The starting design was a 73-residue minibinder that laid its first helix across the bacterial transcriptional regulator MraZ, with a second helix adding contacts alongside.

Target sequence: MASFKGTYVYTLDPKNRFNIPAKMRNAFIPEDHDGVVLTRGFDQCIYVYSMTEWKKLEEKFRTLSIMDGNTRKLIRLISGNAHEYDLDKQGRVVIPHTLLGFAQIEKEILIIGMLNWIEVWNPKIYEEVHRNFDLEKTAEKMVSF

Starting binder sequence: SNEDWMVLLLLAKADSYLEFRLIMADQKEREMKESGTLTKKEKKKLDEERKRLKKRKKRIGKKFNKLEKKMNQ

Structure prediction before any mutation:
């Protein structure tokens, strides 16, 4: 199971590519075949999955009831916007124009490990979303002892 | 358990936000140096903010490591 960790601020190159950070790339396994899937996030950001993590998500989707409208909407959002790519030799991946538009990314990006996936954000949107939410306190309230 | 995994994820998100703020503080100092606007007062303010952020990250890191270890047992 992949464990993506870390926080990085990068700038896209002129071809809208970025390097997967080396520590995150180390969490890829041979079964990934250097493949990634990019899709829309629940927030205004981009989710990046290794191929093996993507297949786990697809398997989970197959266990959900498609008779539920919210479940269909979730599957449509994530799977319907998915783009499969290979990392190049330098560990770079291109972000398609539709995802750049959705995430409102121009040049500067924030890359965050989310254990099972990676997130790519416009740094300004990330700050706005998280400014008034105390994630540490929320996590403490969920711990039961 | 699912609750433990959710807490681990929230701790990771919290650490990411604090690291982002550290990166932004470093970027702000660099920009002020390049423009010649970094006063001693501004430098002290940034140093104090970074110190507070690092202390919070250390606390979160300890909680993350403790929970991750528990979950692997």
């Amino acid at each position: 199971m992949a464990s993506f960790k870390g926080t990085y601020v990068y700038t896209l190159d002129p071809k809208n590519r970025f390097n997967i950070p080396a520590k995150m790339r180390n969490a890829f396994i041979p079964e990934d075949h250097d493949g990634v899937v990019l899709t829309r996030g629940f927030d205004q950001c981009i989710y990046v999955y290794s191929m093996t993590e993507w297949k786990k998500l697809e398997e989970k989707f197959r266990t959900l009831s498609i008779m539920d409208g919210n479940t269909r909407k979730l599957i449509r959002l994530i799977s319907g916007n998915a783009h499969e790519y290979d990392l190049d030799k330098q560990g770079r991946v291109v972000i398609p124009h539709t995802l750049l538009g959705f995430a409102q990314i121009e040049k500067e990006i924030l890359i965050i490990g989310m254990l099972n996936w990676i997130e790519v954000w416009n740094p300004k949107i990330y700050e706005e979303v998280h400014r008034n939410f105390d994630l540490e306190k929320t996590a403490e309230k969920m711990v039961s002892f | 358990s699912n609750e433990d995994w959710m807490v681990l994820l929230l701790l990771a998100k919290a650490d990411s936000y604090l690291e982002f703020r550290l990166i932004m503080a470093d970027q702000k100092e660099r920009e002020m140096k390049e423009s010649g606007t970094l006063t001693k007062k501004e430098k002290k303010k940034l140093d104090e903010e970074r110190k507070r952020l690092k202390k919070r990250k250390k606390r979160i890191g300890k909680k993350f490591n403790k929970l991750e270890k528990k979950m692997n047992q």

On the first helix, Leu8 and Leu9 met the target's Met114, Leu115 and Trp117, while Val7, Leu10, Leu11 and Ala14 lined the target stretch from Leu135 to Val143. Binder Tyr17 and Phe20 sat around target Tyr126, and binder Ser16, Glu19 and Ile23 lay over target strands. The second helix formed salt bridges with target Lys5, Glu136 and Glu140. All structures and changes in binding were computed, and none was measured experimentally. Each design was built on, and compared with, the best one so far, called the reference.

Design 1 combined V7I, I23S and K63H. Val7 had touched target Met142 and Val143, Ile23 had covered target Thr7 and Val9, and Lys63 had paired with target Glu136 and Glu140. Predicted binding was much weaker. Ile7 kept the same partners, but Ser23 only grazed Val9, and His63 traded the salt bridges for contact with Val143. Lost strand coverage or lost charge pairing could have been responsible.

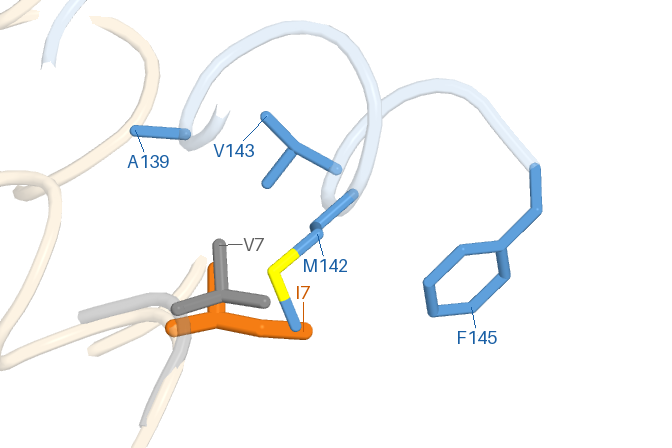
V7I beside target Ala139, Met142, Val143 and Phe145, with the old side chain gray, the new one orange and target residues blue. These views use one predicted model apiece and draw its polar contacts as dashes; the discussion ignores those that don't recur across predictions.

Design 2 made L8M, L9I and K13V. Leu8 had rested on target Leu115, Leu9 on target Met114 and Trp117, and Lys13 on Met114. It was predicted to bind far more weakly. Val13 touched target Met114 and Leu135, but Met8 and Ile9 made only glancing contacts, suggesting that this hydrophobic patch needed leucine's particular shape.

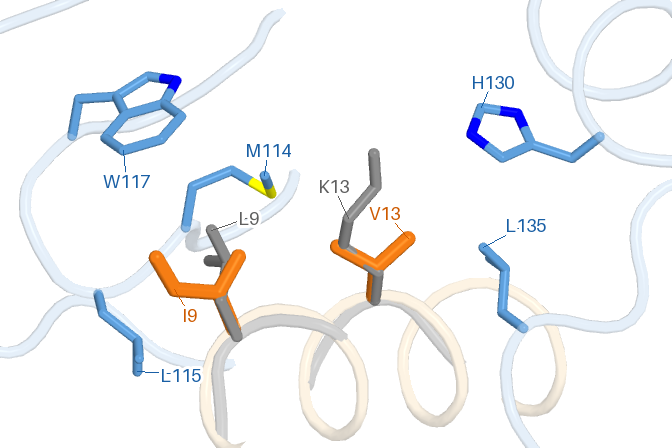
K13V and L9I near target Met114, Leu115, Trp117 and Leu135.

In design 3, L8I and L10E replaced the leucine on target Leu115 and the one on target Ala139 and Met142. Predicted affinity was lower. Ile8 hardly reached Leu115, while Glu10 stayed against Ala139 and Met142. The looser fit or a charge on nonpolar surface may have outweighed a new salt bridge from binder Arg56 to target Asp134.

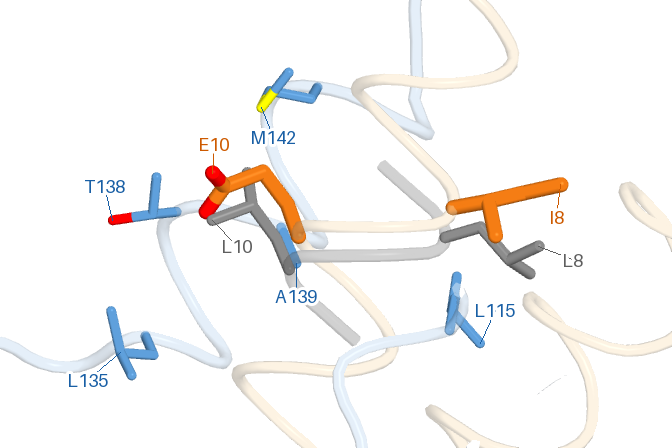
L10E and L8I with target Leu115, Ala139 and Met142.

Design 4 carried E19T, M24F and Q27G. Glu19 had lain against target Thr7, while Met24 and Gln27 had brushed target Val9 and Glu108, respectively. The set was predicted to weaken binding. Thr19 kept its contact, but Phe24 and Gly27 had no lasting partners, and binder Ile23 left target Thr7. Glycine's flexibility may also have loosened the helix.

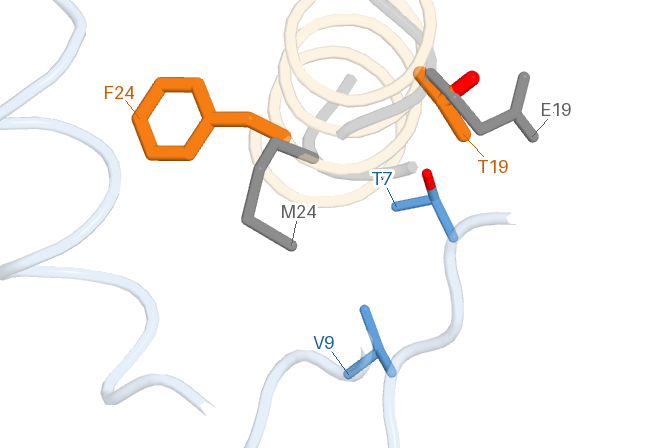
E19T and M24F with target Thr7 and Val9.

Design 5 brought together L10G, R56H and I60W. Leu10 had contacted target Ala139 and Met142, while Ile60 and, faintly, Arg56 had touched target Glu136. Predicted binding was about the same, and the reference stayed. Gly10 only skimmed Met142, His56 disengaged, and several first-helix contacts disappeared. In possible compensation, Trp60 reached target Leu135, and binder Ala14 and Tyr17 gained target Phe133.

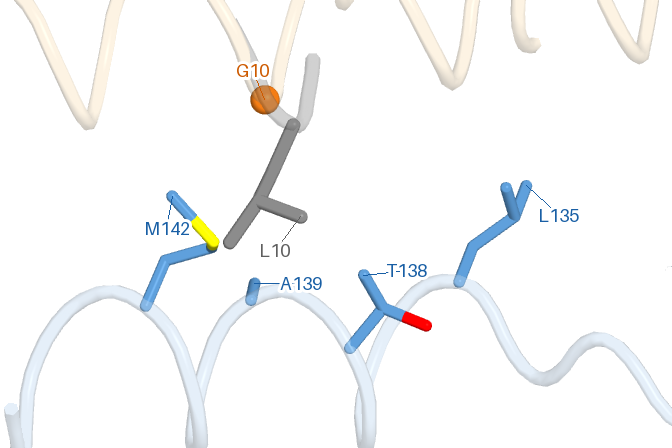
L10G near target Leu135, Thr138, Ala139 and Met142.

Design 6 paired M6I with E19L. Met6 had scarcely reached target Met142, and Glu19 had leaned on target Thr7. Predicted affinity was far lower. Ile6 settled against Met142 and Leu19 kept Thr7, although binder Leu10 lost Met142 and binder Ala14 lost target Glu136. With other contacts gained, these shifts did not readily explain so large a drop.

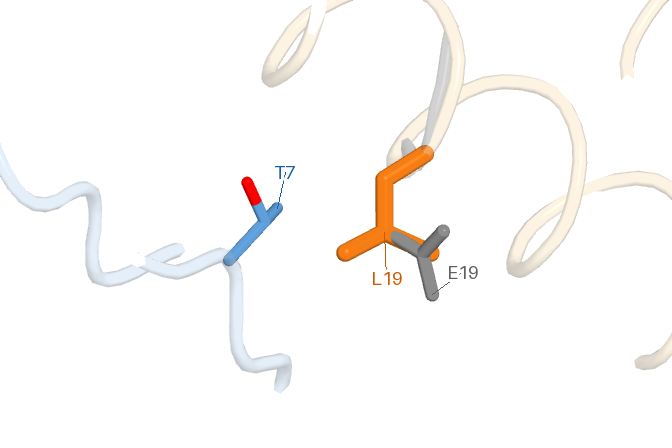
E19L beside target Thr7.

Design 7 introduced K13W, S16W and I23N. Lys13 had touched target Met114, Ser16 had hydrogen-bonded to target Thr7 and rested on target Ile112, and Ile23 had spanned target Thr7 and Val9. The substitutions were predicted to weaken binding greatly. The binder could not be placed reliably, so no new contacts could be read. Tryptophan crowding the space of a small serine was one plausible cause.

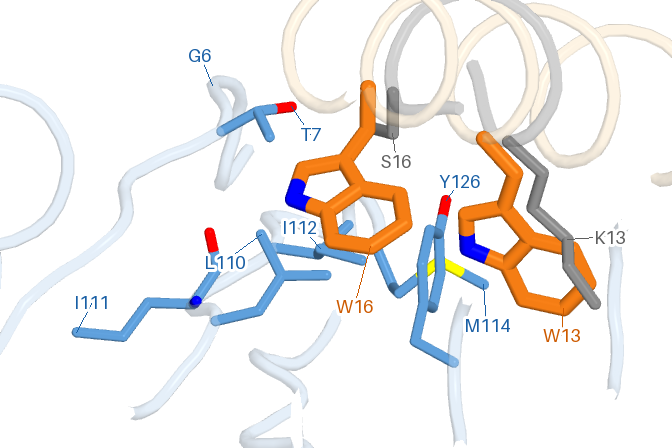
S16W and K13W, overlaid on the reference pose, with target Thr7, Ile112, Met114 and Tyr126.

Design 8 made K13E, R59Q and K70R. Lys13 had lain along target Met114, Arg59 had paired with target Glu136, and Lys70 had no regular partner. Predicted affinity was essentially unchanged, and the substitutions were dropped. Glu13 still touched Met114, while Gln59 and Arg70 made no stable contact. Neither the positive charge at 13 nor the Arg59 salt bridge seemed essential.

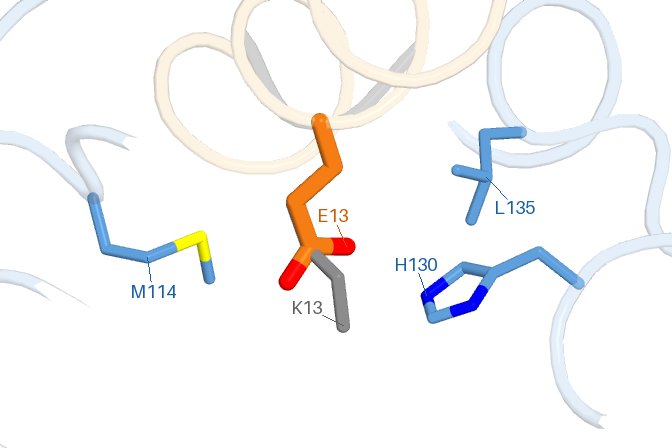
K13E near target Met114, His130 and Leu135.

In design 9, M6Q and Q27R changed residues that had lightly touched target Met142 and Glu108, respectively. Predicted binding was stronger, and this design became the reference. Gln6 lay against Met142 and Arg27 formed a salt bridge with Glu108, though binder Ile23 lost target Thr7. A long, positive side chain reaching an acidic one was a likely reason, but Gln6 may have contributed.

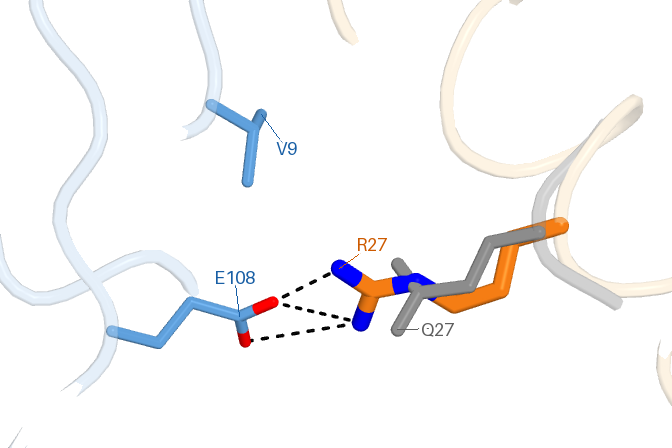
Q27R with target Val9 and Glu108.

Design 10 applied K13S and S16A, removing the lysine on target Met114 and the serine that touched target Ile112 and hydrogen-bonded to target Thr7. Predicted binding held level, and neither was kept. Ser13 made only faint contacts, Ala16 retained Ile112 without the hydrogen bond, and binder Ile23 regained Thr7. The serine hydroxyl at 16 appeared dispensable.

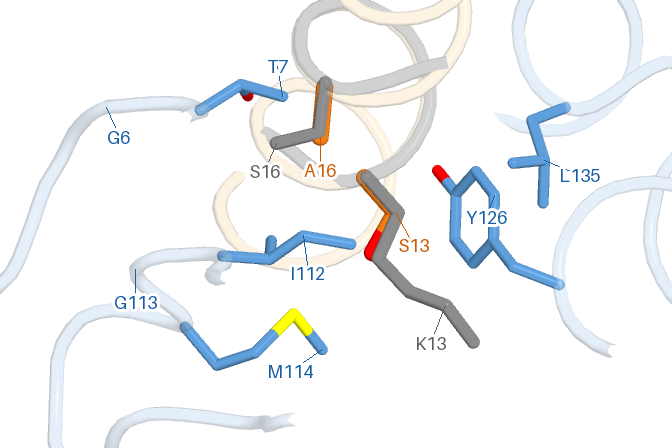
S16A and K13S near target Thr7, Ile112, Met114, Tyr126 and Leu135.

Design 11 combined V7T, L10A and E49L. Val7 had met target Met142 and Val143, Leu10 had met target Ala139 and Met142, and Glu49 had no consistent contact. It was predicted to bind more tightly and became the reference. Binder Thr7 and Ala10 kept those partners, and Leu49 stayed uninvolved. Binder Leu11, Tyr17 and Ile23 gained target Val143, Leu135 and Thr7, respectively, perhaps because the smaller alanine let the helix settle closer.

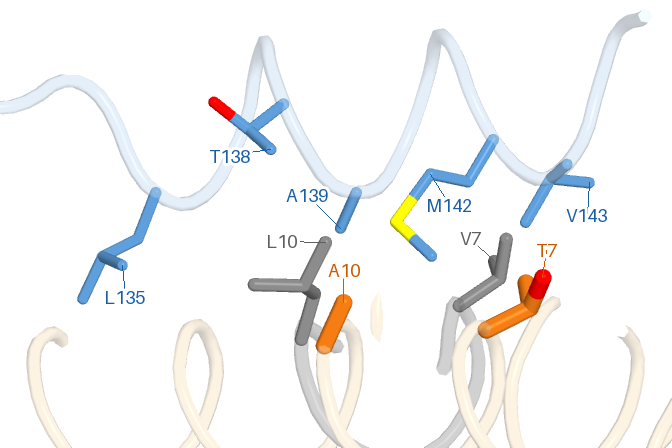
V7T and L10A beside target Ala139, Met142 and Val143.

Design 12 carried S16A, M32Q and E42A. Of the old residues, only Ser16 had steadily engaged the target, at its Thr7 and Ile112. There was no appreciable change in predicted affinity, so the reference stood. Ala16 kept Ile112, and Gln32 and Ala42 remained outside the interface, again suggesting that the hydrogen bond added little.

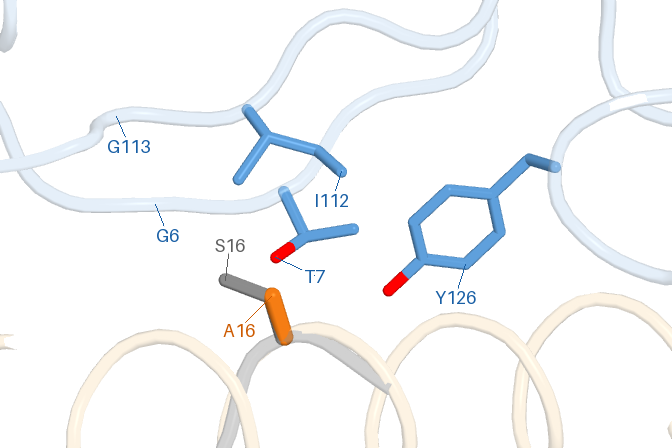
S16A among target Gly6, Thr7, Ile112, Gly113 and Tyr126.

Design 13 made Q6Y, T7G and K13L. In the reference, Gln6 had grazed target Met142, binder Thr7 had contacted target Met142 and Val143, and Lys13 had touched target Met114. Predicted binding was weaker. Tyr6 rested on Met142 and Leu13 on Met114, but Gly7 nearly lost its partners and binder Leu9 left target Trp117. Glycine may have cost both packing and helix stability.

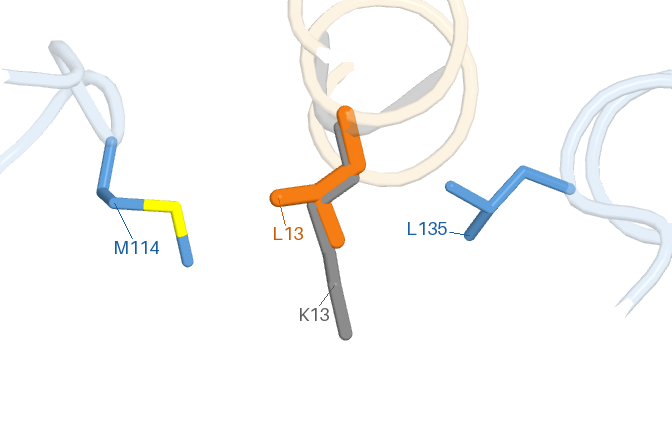
K13L with target Met114 and Leu135.

Design 14 introduced L11V, L18H and R27I. Leu11 had sat against target Ala139 and Val143, Leu18 against target Glu136, and Arg27 had paired with target Glu108. It was predicted to bind much more weakly. Val11 and His18 kept only marginal contacts, Ile27 had no stable partner, and binder Ala10 lost Ala139. Thinner packing and the missing salt bridge probably shared the cost.

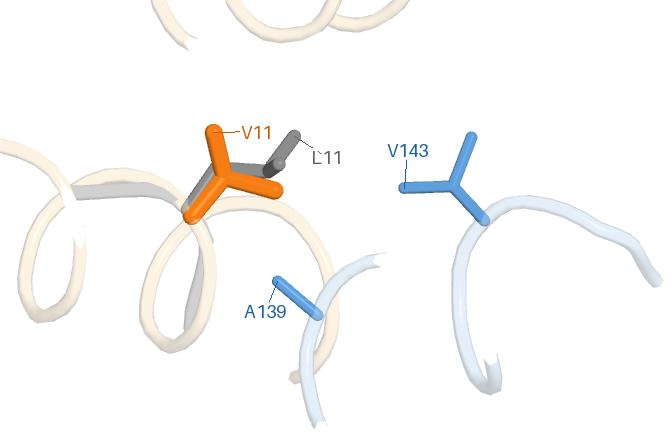
L11V beside target Ala139 and Val143.

Design 15 combined W5Y, S16A and K63L. Trp5 had hydrogen-bonded to target Asn116 and touched target Trp117, Ser16 had engaged target Thr7 and Ile112, and Lys63 had paired with target Glu140. Predicted affinity was higher, making this the reference. Tyr5 kept the Asn116 bond and Ala16 kept Ile112. Leu63 met target Val143 and Phe145, and binder Lys66 and Leu67 also reached Phe145, while some first-helix contacts lapsed. Since S16A had appeared in neutral designs, the new hydrophobic cluster seemed a likelier cause, although it was not isolated.

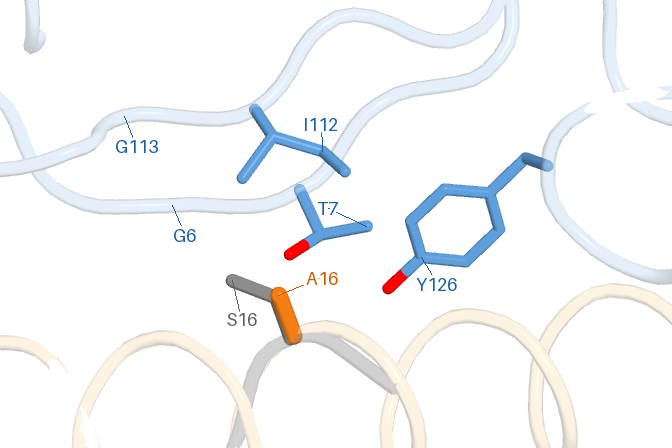
S16A near target Thr7, Ile112 and Tyr126.

In design 16, Y5E and R27K replaced the tyrosine bonded to target Asn116 and the arginine paired with target Glu108. It was predicted to bind about as tightly and was not carried forward. Glu5 disengaged, while Lys27 preserved the salt bridge and binder Leu11, Ala12 and Lys13 regained earlier contacts. Either positive residue seemed to serve at 27, and the Asn116 bond looked optional.

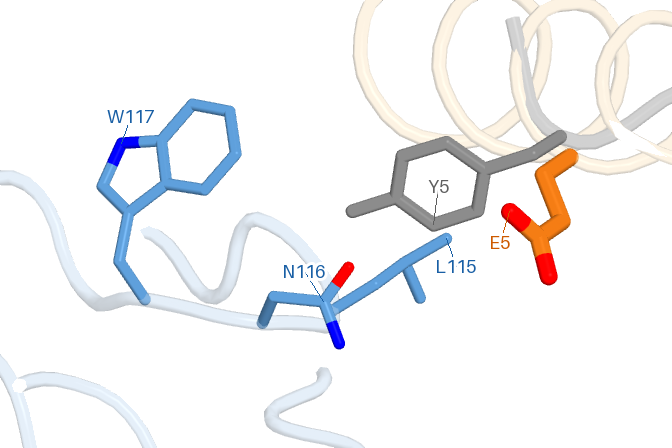
Y5E with target Leu115, Asn116 and Trp117.

Design 17 made A10S, I23T and R56L. Ala10 had touched target Ala139 and Met142, Ile23 had covered target Thr7 and Val9, and Arg56 had formed a salt bridge with target Glu136. Predicted binding was far weaker. Ser10 lost its partners, Thr23 only brushed Val9, and Leu56 merely grazed target Leu135. Binder Thr7 also lost a hydrogen bond to the Met142 backbone. Polar side chains at packing positions, the lost salt bridge, or both could have been the cause.

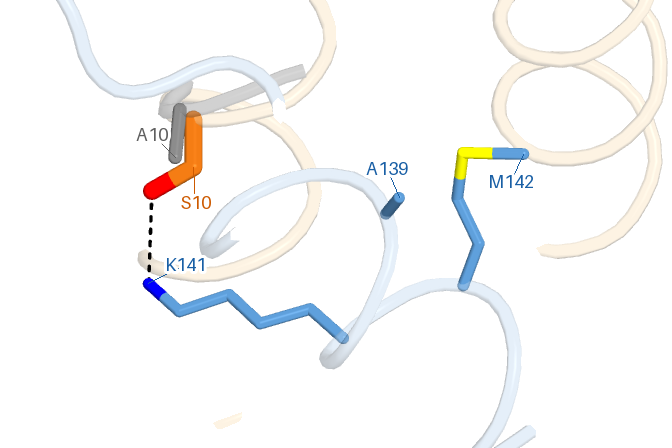
A10S near target Ala139, Lys141 and Met142.

Design 15 was the best overall, with a confidently modelled interface and much stronger predicted binding than the start. It carried W5Y, M6Q, V7T, L10A, S16A, Q27R, E49L and K63L.

Final binder sequence: SNEDYQTLLALAKADAYLEFRLIMADRKEREMKESGTLTKKEKKKLDELRKRLKKRKKRIGKLFNKLEKKMNQ

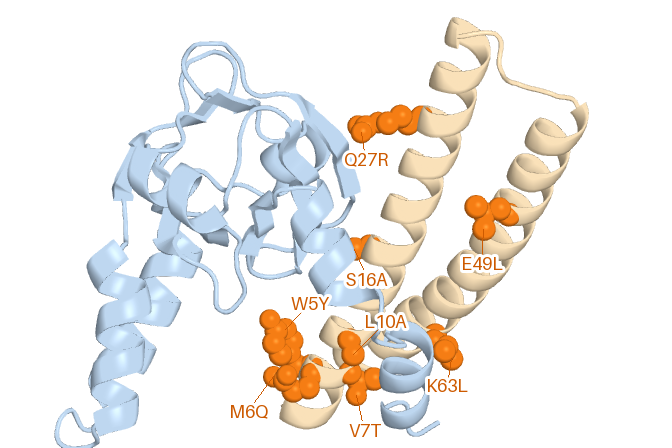
The final complex, with the target pale blue, the binder pale orange and side chains that differ from the start as orange spheres.

Against MraZ, the predictions favored a closely fitting, largely nonpolar helix face, though the grouped substitutions left each position's preference an inference. That face had leucines at binder positions 8 and 9 for the patch around target Leu115, leucine at 11 for target Ala139, and isoleucine at 23 for target Thr7 and Val9. Binder Tyr17 and Phe20 held the region around target Tyr126 but were never varied. Small side chains suited other binder positions: threonine at 7 and alanine at 10 and 16. The predictions also favored arginine or lysine at 27, facing target Glu108, and leucine at 63, facing target Val143 and Phe145.

They argued against polar residues at binder position 23, reshaped leucines at 8, 9 or 11, glutamate or serine at 10, tryptophan at 16, and glycine at 7 or 27. Position 13 tolerated glutamate and serine, whereas hydrophobic residues there, like replacements of binder Glu19, appeared only in designs with weaker predicted binding, for reasons the contacts left unclear.